Student: The target is a 2Fe-2S ferredoxin-type domain-containing protein from Alphaproteobacteria. Its site combines a cysteine-bearing loop with a helix of acidic and hydrophobic residues.

The target sequence is MTSVPLIFRQSDGSETPVEVQSGRTVMEAAVMAGIPGIEGECGGSLSCATCHVYAPEGFEAPGDYEADMLDFAESPRRETSRLSCQIKVMPELAGTVFEVPA

The starting minibinder, 92 residues long, is NSQRARRRRGNLLADVTVRVRGHVVEQTISAPISEVRRARRSRAAMERLAKRAIRREMRAIQRQFRPVRSLRDHHEIMMERFRLVMLAFLNQ

The predicted pose of the binder on its target:
Amino acid sequence: MTSVPLIFRQSDGSETPVEVQSGRTVMEAAVMAGIPGIEGECGGSLSCATCHVYAPEGFEAPGDYEADMLDFAESPRRETSRLSCQIKVMPELAGTVFEVPA
Amino acid sequence: NSQRARRRRGNLLADVTVRVRGHVVEQTISAPISEVRRARRSRAAMERLAKRAIRREMRAIQRQFRPVRSLRDHHEIMMERFRLVMLAFLNQ
Repeated sequence: MTSVPLIFRQSDGSETPVEVQSGRTVMEAAVMAGIPGIEGECGGSLSCATCHVYAPEGFEAPGDYEADMLDFAESPRRETSRLSCQIKVMPELAGTVFEVPA
Repeated sequence: NSQRARRRRGNLLADVTVRVRGHVVEQTISAPISEVRRARRSRAAMERLAKRAIRREMRAIQRQFRPVRSLRDHHEIMMERFRLVMLAFLNQ
């Protein structure tokens, strides 16, 4: 199992580095680290959109089901919007910055 | 799956019930009647209103029905809920 460093950026510009095991989700990393604004109330079932994040430009696009669910997120949808419960943590994500919606 | 619309204190309330593979979701989704009437001008306006109304209740429903674990089930529940709210608001 490989530990992967991720970065969560708040709307005020503050950044929180988080180490998470490869194979978990970005949402799980955020929830375990207590990142404000990412609650994961649905446990990764896509019921909540409370795991909404903005990924870096050029990040892989959401699948059709996730794209439909993004319309129900409380925070504004952008072209970079993802549901973090759908992003599997892999070693190639090391150092990736996810912005937490305000 | 079912919906029922009712009016209370200037709001239209859509009571919806959705069943998907053993999960039952019951929820009341509301919007001001004036907003519903304005949204009748176009389907796109009604869709935006229905989505806003659903978003306001998402946290409450999620706390009640946390066991829904699959993307397919959750997507089906959300899309059916959206369809039923649209039906209720369009038929007022």

How do they meet?

Tutor: The binder's second and third helices lie against target residues such as L46, Y65, M69 and F72, while its basic side chains pair with nearby acids. Every structure and binding outcome here is predicted from modelled complexes, not measured.

Student: Binder R9, in a loop, and F65, in helix 2, have no lasting target contacts. Are R9→G and F65→L good or bad for binding?

Tutor: Good, by prediction, and this mutant becomes the current lead. G9 makes no contact and L65 only grazes target S47, so the contacts don't explain the gain.

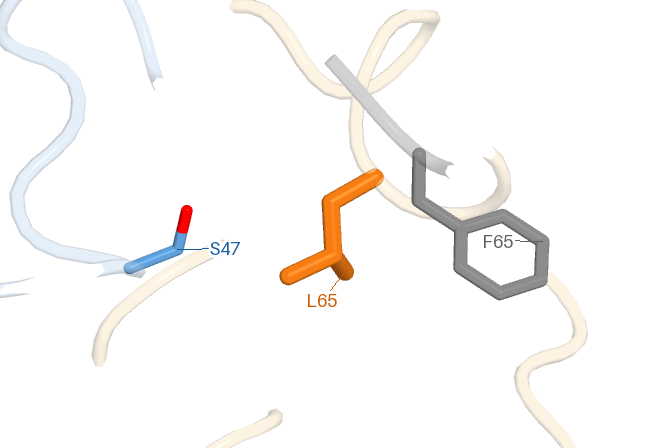
F65→L beside target S47, with the old side chain gray, the new one orange and the target blue. Throughout, dashed lines are the polar contacts of just the one model drawn; a bond that most other predictions lack is treated as absent in the text.

Student: Binder M58, in helix 2, touches target C48. In helix 3, H74 meets target S45 and S47, while H75 rests on target Y65 and hydrogen-bonds to D68. How would you classify M58→R with H74→R and H75→I?

Tutor: Strongly affinity-reducing in the model, with no reliable placement of the binder. Crowding by arginines or lost hydrogen bonds could be responsible.

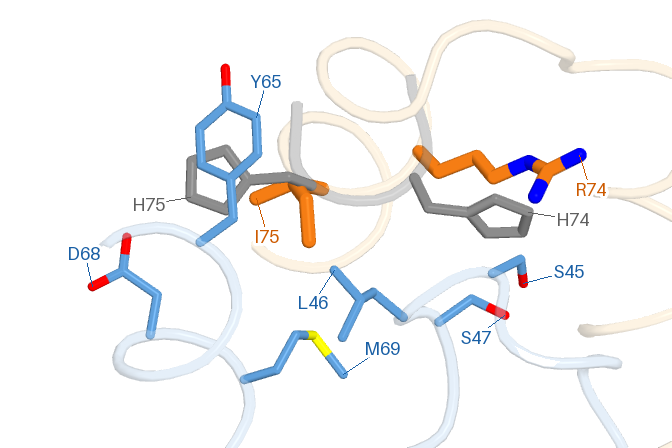
H74→R and H75→I near target S45, S47, Y65 and D68.

Student: Binder R59, in helix 2, forms salt bridges with target E39 and E74, and H75 bonds to target D68. Weaker or stronger with R59→Y and H75→R?

Tutor: Predicted to be much weaker, and no convincing complex emerges. Tyrosine gives up a charge suited to those acids, and arginine may not fit the histidine's space.

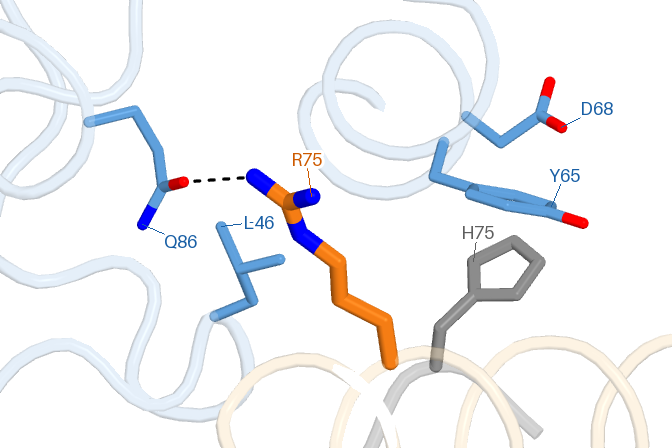
H75→R among target L46, Y65, D68 and Q86.

Student: Binder loop residue P67 has no stable contact, H74 hydrogen-bonds to target S45, and F82, in helix 3, touches target F72. Good or bad: P67→G, H74→M and F82→Y?

Tutor: Very good for predicted binding, so all three join the current lead. M74 nestles against target L46, C48 and M69, Y82 stays on F72, and G67 has no consistent partner. Flexible, nonpolar methionine plausibly suits that hydrophobic patch, though no change is isolated.

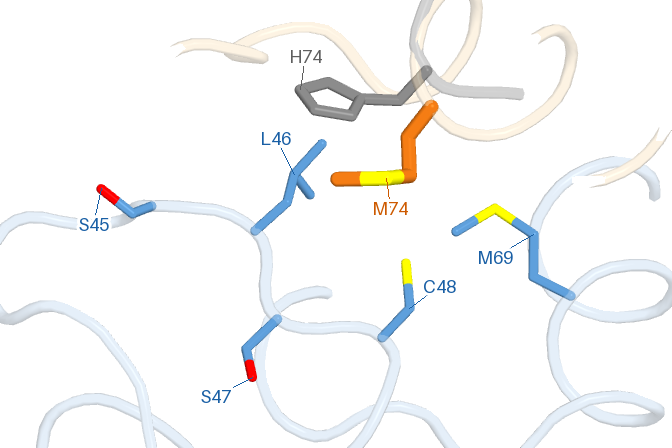
H74→M beside target S45, L46, C48 and M69.

Student: In binder helix 2, R55 hydrogen-bonds to the target's D71 backbone and Q62 to target S47. L71, in helix 3, touches target Y65, M69 and Q86. How do R55→K, Q62→E and L71→Y classify together?

Tutor: As sharply reducing predicted affinity. K55 touches target F72 but loses the backbone bond, E62 bonds to target S47 and A49, and Y71 trades target M69 for L46. Losing arginine's reach or adding negative charge near an acidic target may hurt.

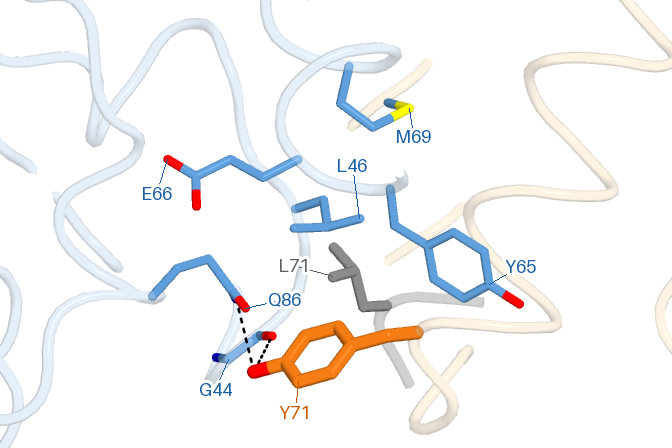
L71→Y among target L46, Y65, M69 and Q86.

Student: Binder R55 holds the target's D71 backbone, R59 pairs with target E39 and E74, and loop residue S70 brushes target L46. Weaker or stronger with R55→W, R59→A and S70→M?

Tutor: Far weaker in the prediction, and the binder shifts. W55 lies on target A73 and E74, A59 meets target E41, and M70 has no regular partner. Losing both arginines' polar bonds is a likely cause.

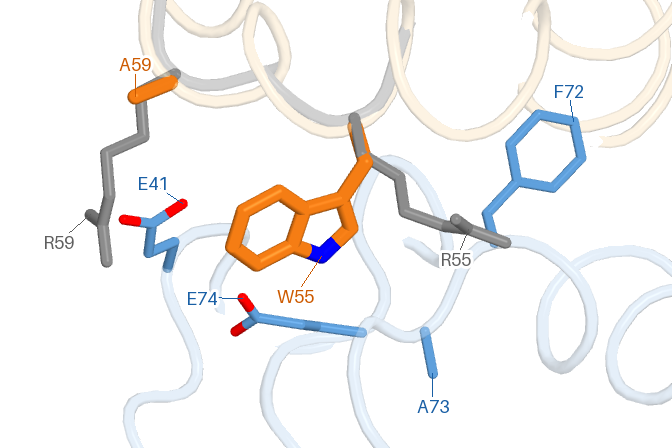
R55→W and R59→A near target E41, A73 and E74, with the old binder overlaid on the new pose.

Student: Binder M58 touches target C48 and A49, loop residue R66 pairs with target E41, and M74 sits on the hydrophobic patch. Are M58→D, R66→Y and M74→F good or bad?

Tutor: Very bad, as modelled, with no dependable binding arrangement. Aspartate's charge may be costly in methionine's place, and tyrosine cannot keep the salt bridge.

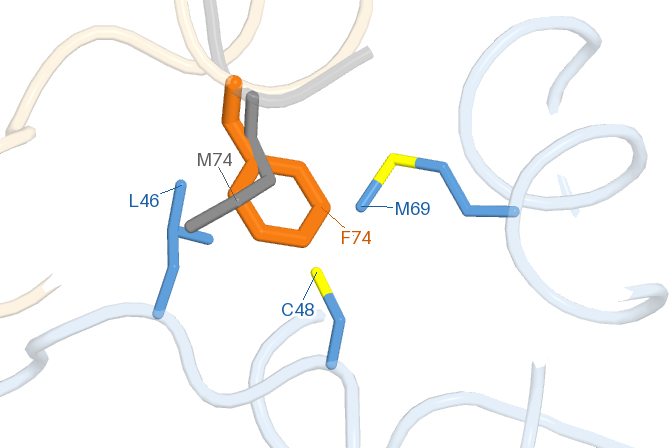
M74→F overlaid on the earlier pose, beside target L46, C48 and M69.

Student: Take M58→L alone, at that contact with target C48 and A49. Enhancing, reducing or neutral?

Tutor: Predicted to reduce affinity. L58 keeps target A49 but loses C48, and binder Q62 loses its bond to target S47. Both side chains are nonpolar, so leucine's particular shape probably fits less well.

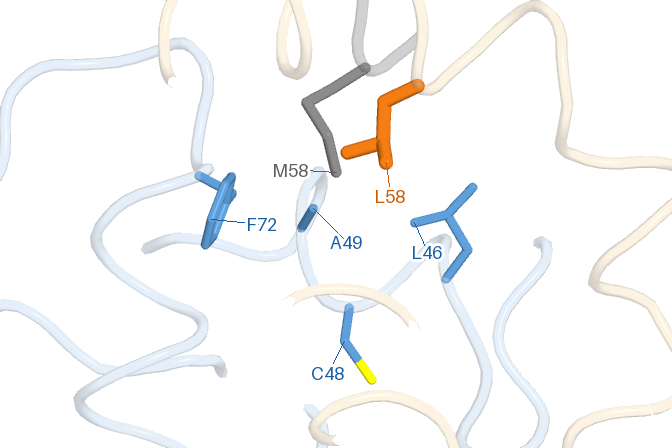
M58→L near target L46, C48, A49 and F72.

Student: Binder K51, in helix 2, pairs with target D71; R72, in helix 3, leans on target Y65; and M74 covers the hydrophobic patch. Weaker or stronger with K51→N, R72→Y and M74→I?

Tutor: Much weaker binding is expected, and the binder's placement is uncertain. Asparagine removes a salt bridge, and isoleucine may lack methionine's reach, but their effects can't be separated.

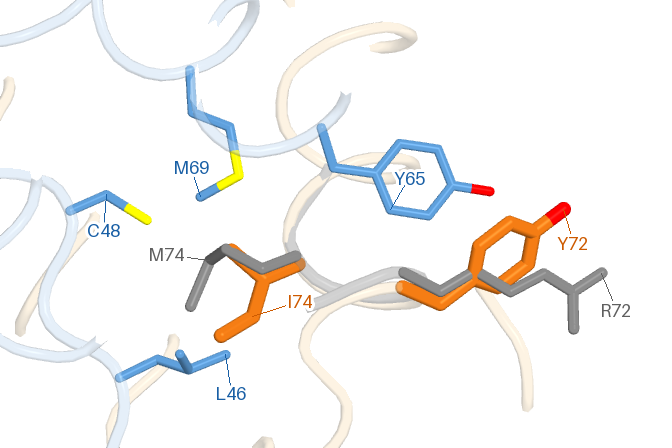
M74→I and R72→Y overlaid on the earlier pose, near target L46, C48, Y65 and M69.

Student: Binder R81, in helix 3, has no persistent target contact. Is R81→I good or bad?

Tutor: Good, according to the model, and it enters the current lead. I81 also stays off the target, while binder Q62 swaps its bond to target S47 for bonds to the C48 and A49 backbone. The benefit is presumably indirect.

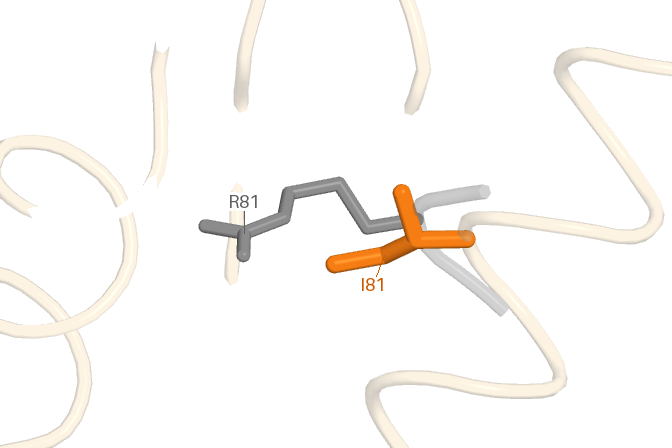
R81→I, with no target residue close enough to draw.

Student: Binder T17, in strand 2, has no settled contact, M74 touches target L46 and M69, and H75 meets target Y65 and D68. Where would you class T17→R, M74→R and H75→I?

Tutor: This mutant greatly reduces computed affinity and gives no trustworthy complex. Charge on the hydrophobic patch and a missing hydrogen bond could both contribute.

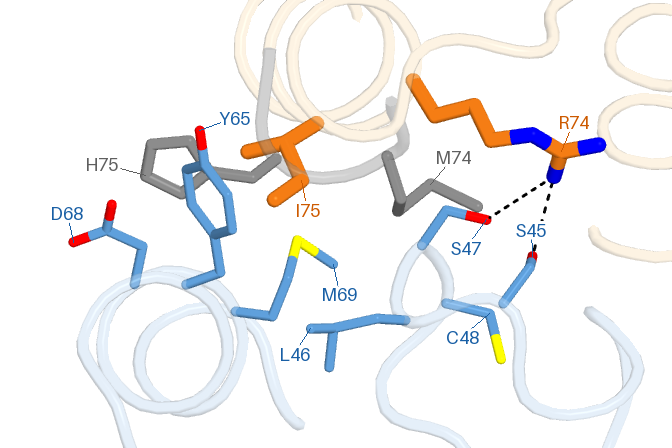
H75→I and M74→R near target L46, Y65, D68 and M69.

Student: And H75→I alone, replacing the histidine that meets target Y65 and D68? Weaker or stronger?

Tutor: Far weaker, by prediction, with no clear docking position. This change suffices to do the damage, probably because isoleucine cannot hydrogen-bond to target D68.

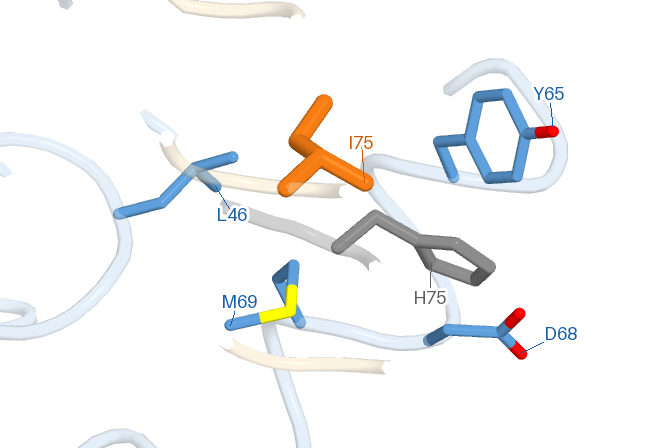
H75→I beside target L46, Y65, D68 and M69.

Student: Is pairing M74→R with H75→I good or bad, where the old residues touch target L46, M69, Y65 and D68?

Tutor: Very bad for modelled binding, again without a reliable fit. Arginine offers no rescue, but since H75→I is so harmful alone, arginine's own cost is unknown.

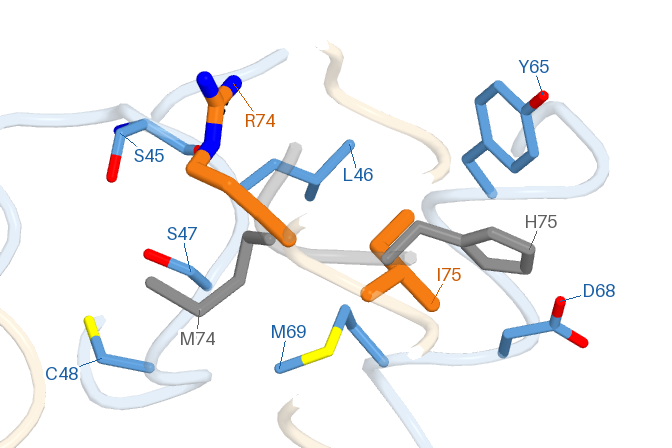
M74→R and H75→I facing target L46, C48, Y65 and D68.

Student: In the current lead, M58 touches target A49 and F72. How would you classify M58→I?

Tutor: Roughly neutral for predicted affinity, so methionine stays. I58 keeps target A49 and exchanges F72 for E74. The contacts don't explain why isoleucine is tolerated when leucine, in an earlier lead, is not.

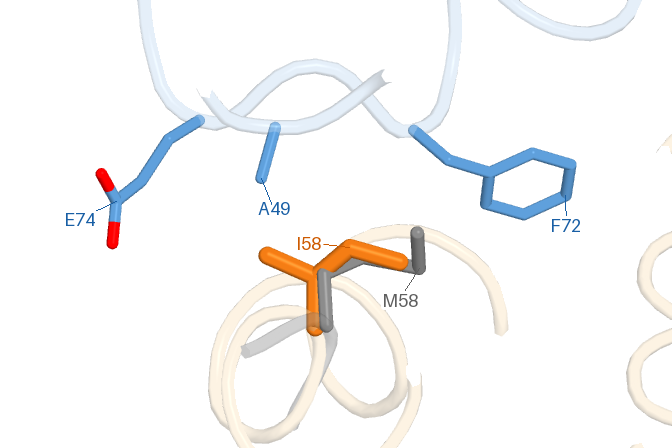
M58→I near target A49, F72 and E74.

Student: Binder H75 bonds to target D68, and Y82 now only skims target F72. Weaker or stronger with H75→L and Y82→R?

Tutor: Much weaker in the model, which finds no credible complex. Leucine also lacks histidine's hydrogen bond, a likely cause, although R82 may contribute.

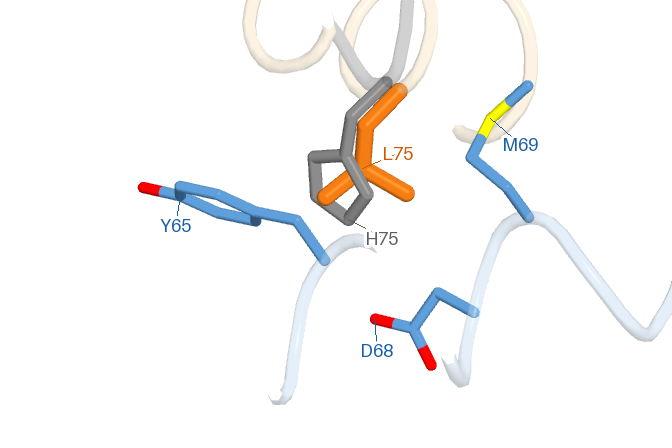
H75→L beside target Y65, D68 and M69.

Student: Binder L71 touches target Y65, E66 and Q86, with H75 alongside on target Y65 and D68. Good or bad: L71→M plus H75→I?

Tutor: Predicted to be very bad, leaving the binding position unresolved. Losing histidine could account for it all, so this says little about M71.

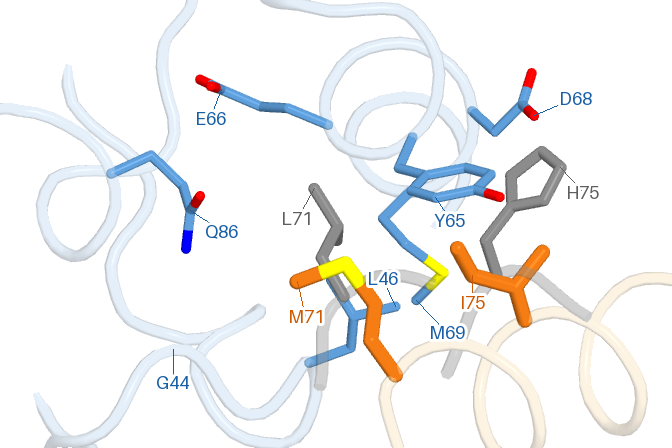
L71→M and H75→I among target Y65, E66, D68 and Q86.

Student: Binder I54, in helix 2, rests on target F72, L71 on target Y65, E66 and Q86, and M74 on target L46 and M69. Are I54→L, L71→K and M74→F together enhancing, reducing or neutral?

Tutor: Strongly affinity-reducing, as computed. L54 and F74 keep those partners, while K71 touches target L46 and Y65 and bonds to Q86. Binder M58 loses its contact with target A49, and Q62 its bond there. The added charge or bulk may disturb the fit against the loop.

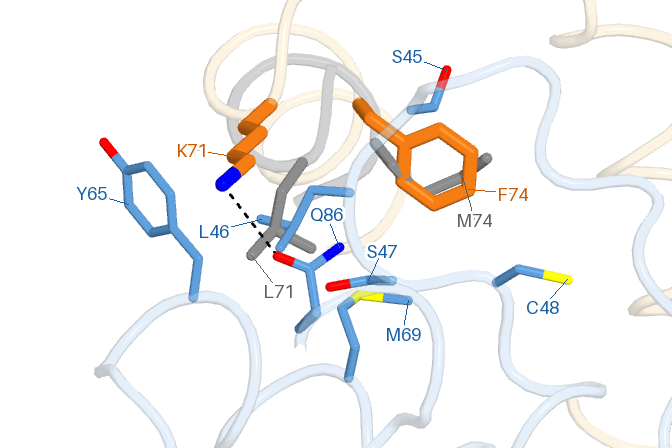
L71→K and M74→F near target L46, Y65, M69 and Q86.

Student: Which design is best overall?

Tutor: The current lead, carrying R9→G, F65→L, P67→G, H74→M, R81→I and F82→Y. Its predicted binding is far better than the start's, with a confidently modelled interface.

Its sequence is NSQRARRRGGNLLADVTVRVRGHVVEQTISAPISEVRRARRSRAAMERLAKRAIRREMRAIQRQLRGVRSLRDMHEIMMEIYRLVMLAFLNQ

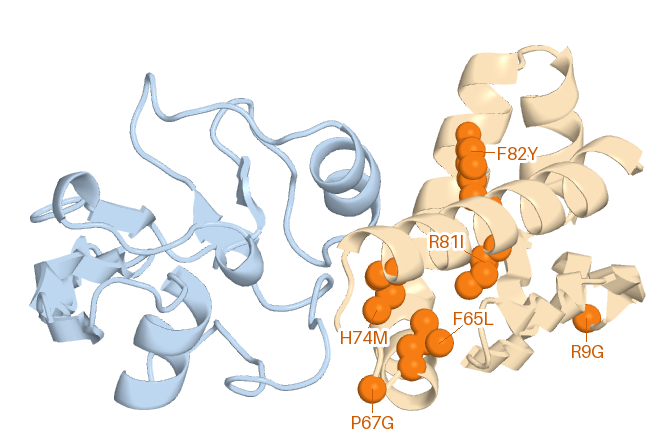
The final complex, with the target pale blue, the binder pale orange and changed side chains as orange spheres.

Student: What does this target want from a binder?

Tutor: The predictions favor a nonpolar centre: binder I54, M58 and M78 around target F72, M74 on target L46 and M69, and L71 against target Y65. Position 58 also accepts isoleucine. The clearest single preference is binder H75, whose ring rests on target Y65 while bonding to D68.

Around that centre, they favor positive side chains, with binder K51 and R59 facing target acids and R55 holding the target's D71 backbone. Neutral, polar Q62 and the backbone of binder G67 and V68 secure the target's loop.

They argue against replacing H75 with an aliphatic residue or putting leucine at 58. With less certainty, since those changes come in groups, they also disfavor removing the basic contacts or adding charge or bulky rings to the centre.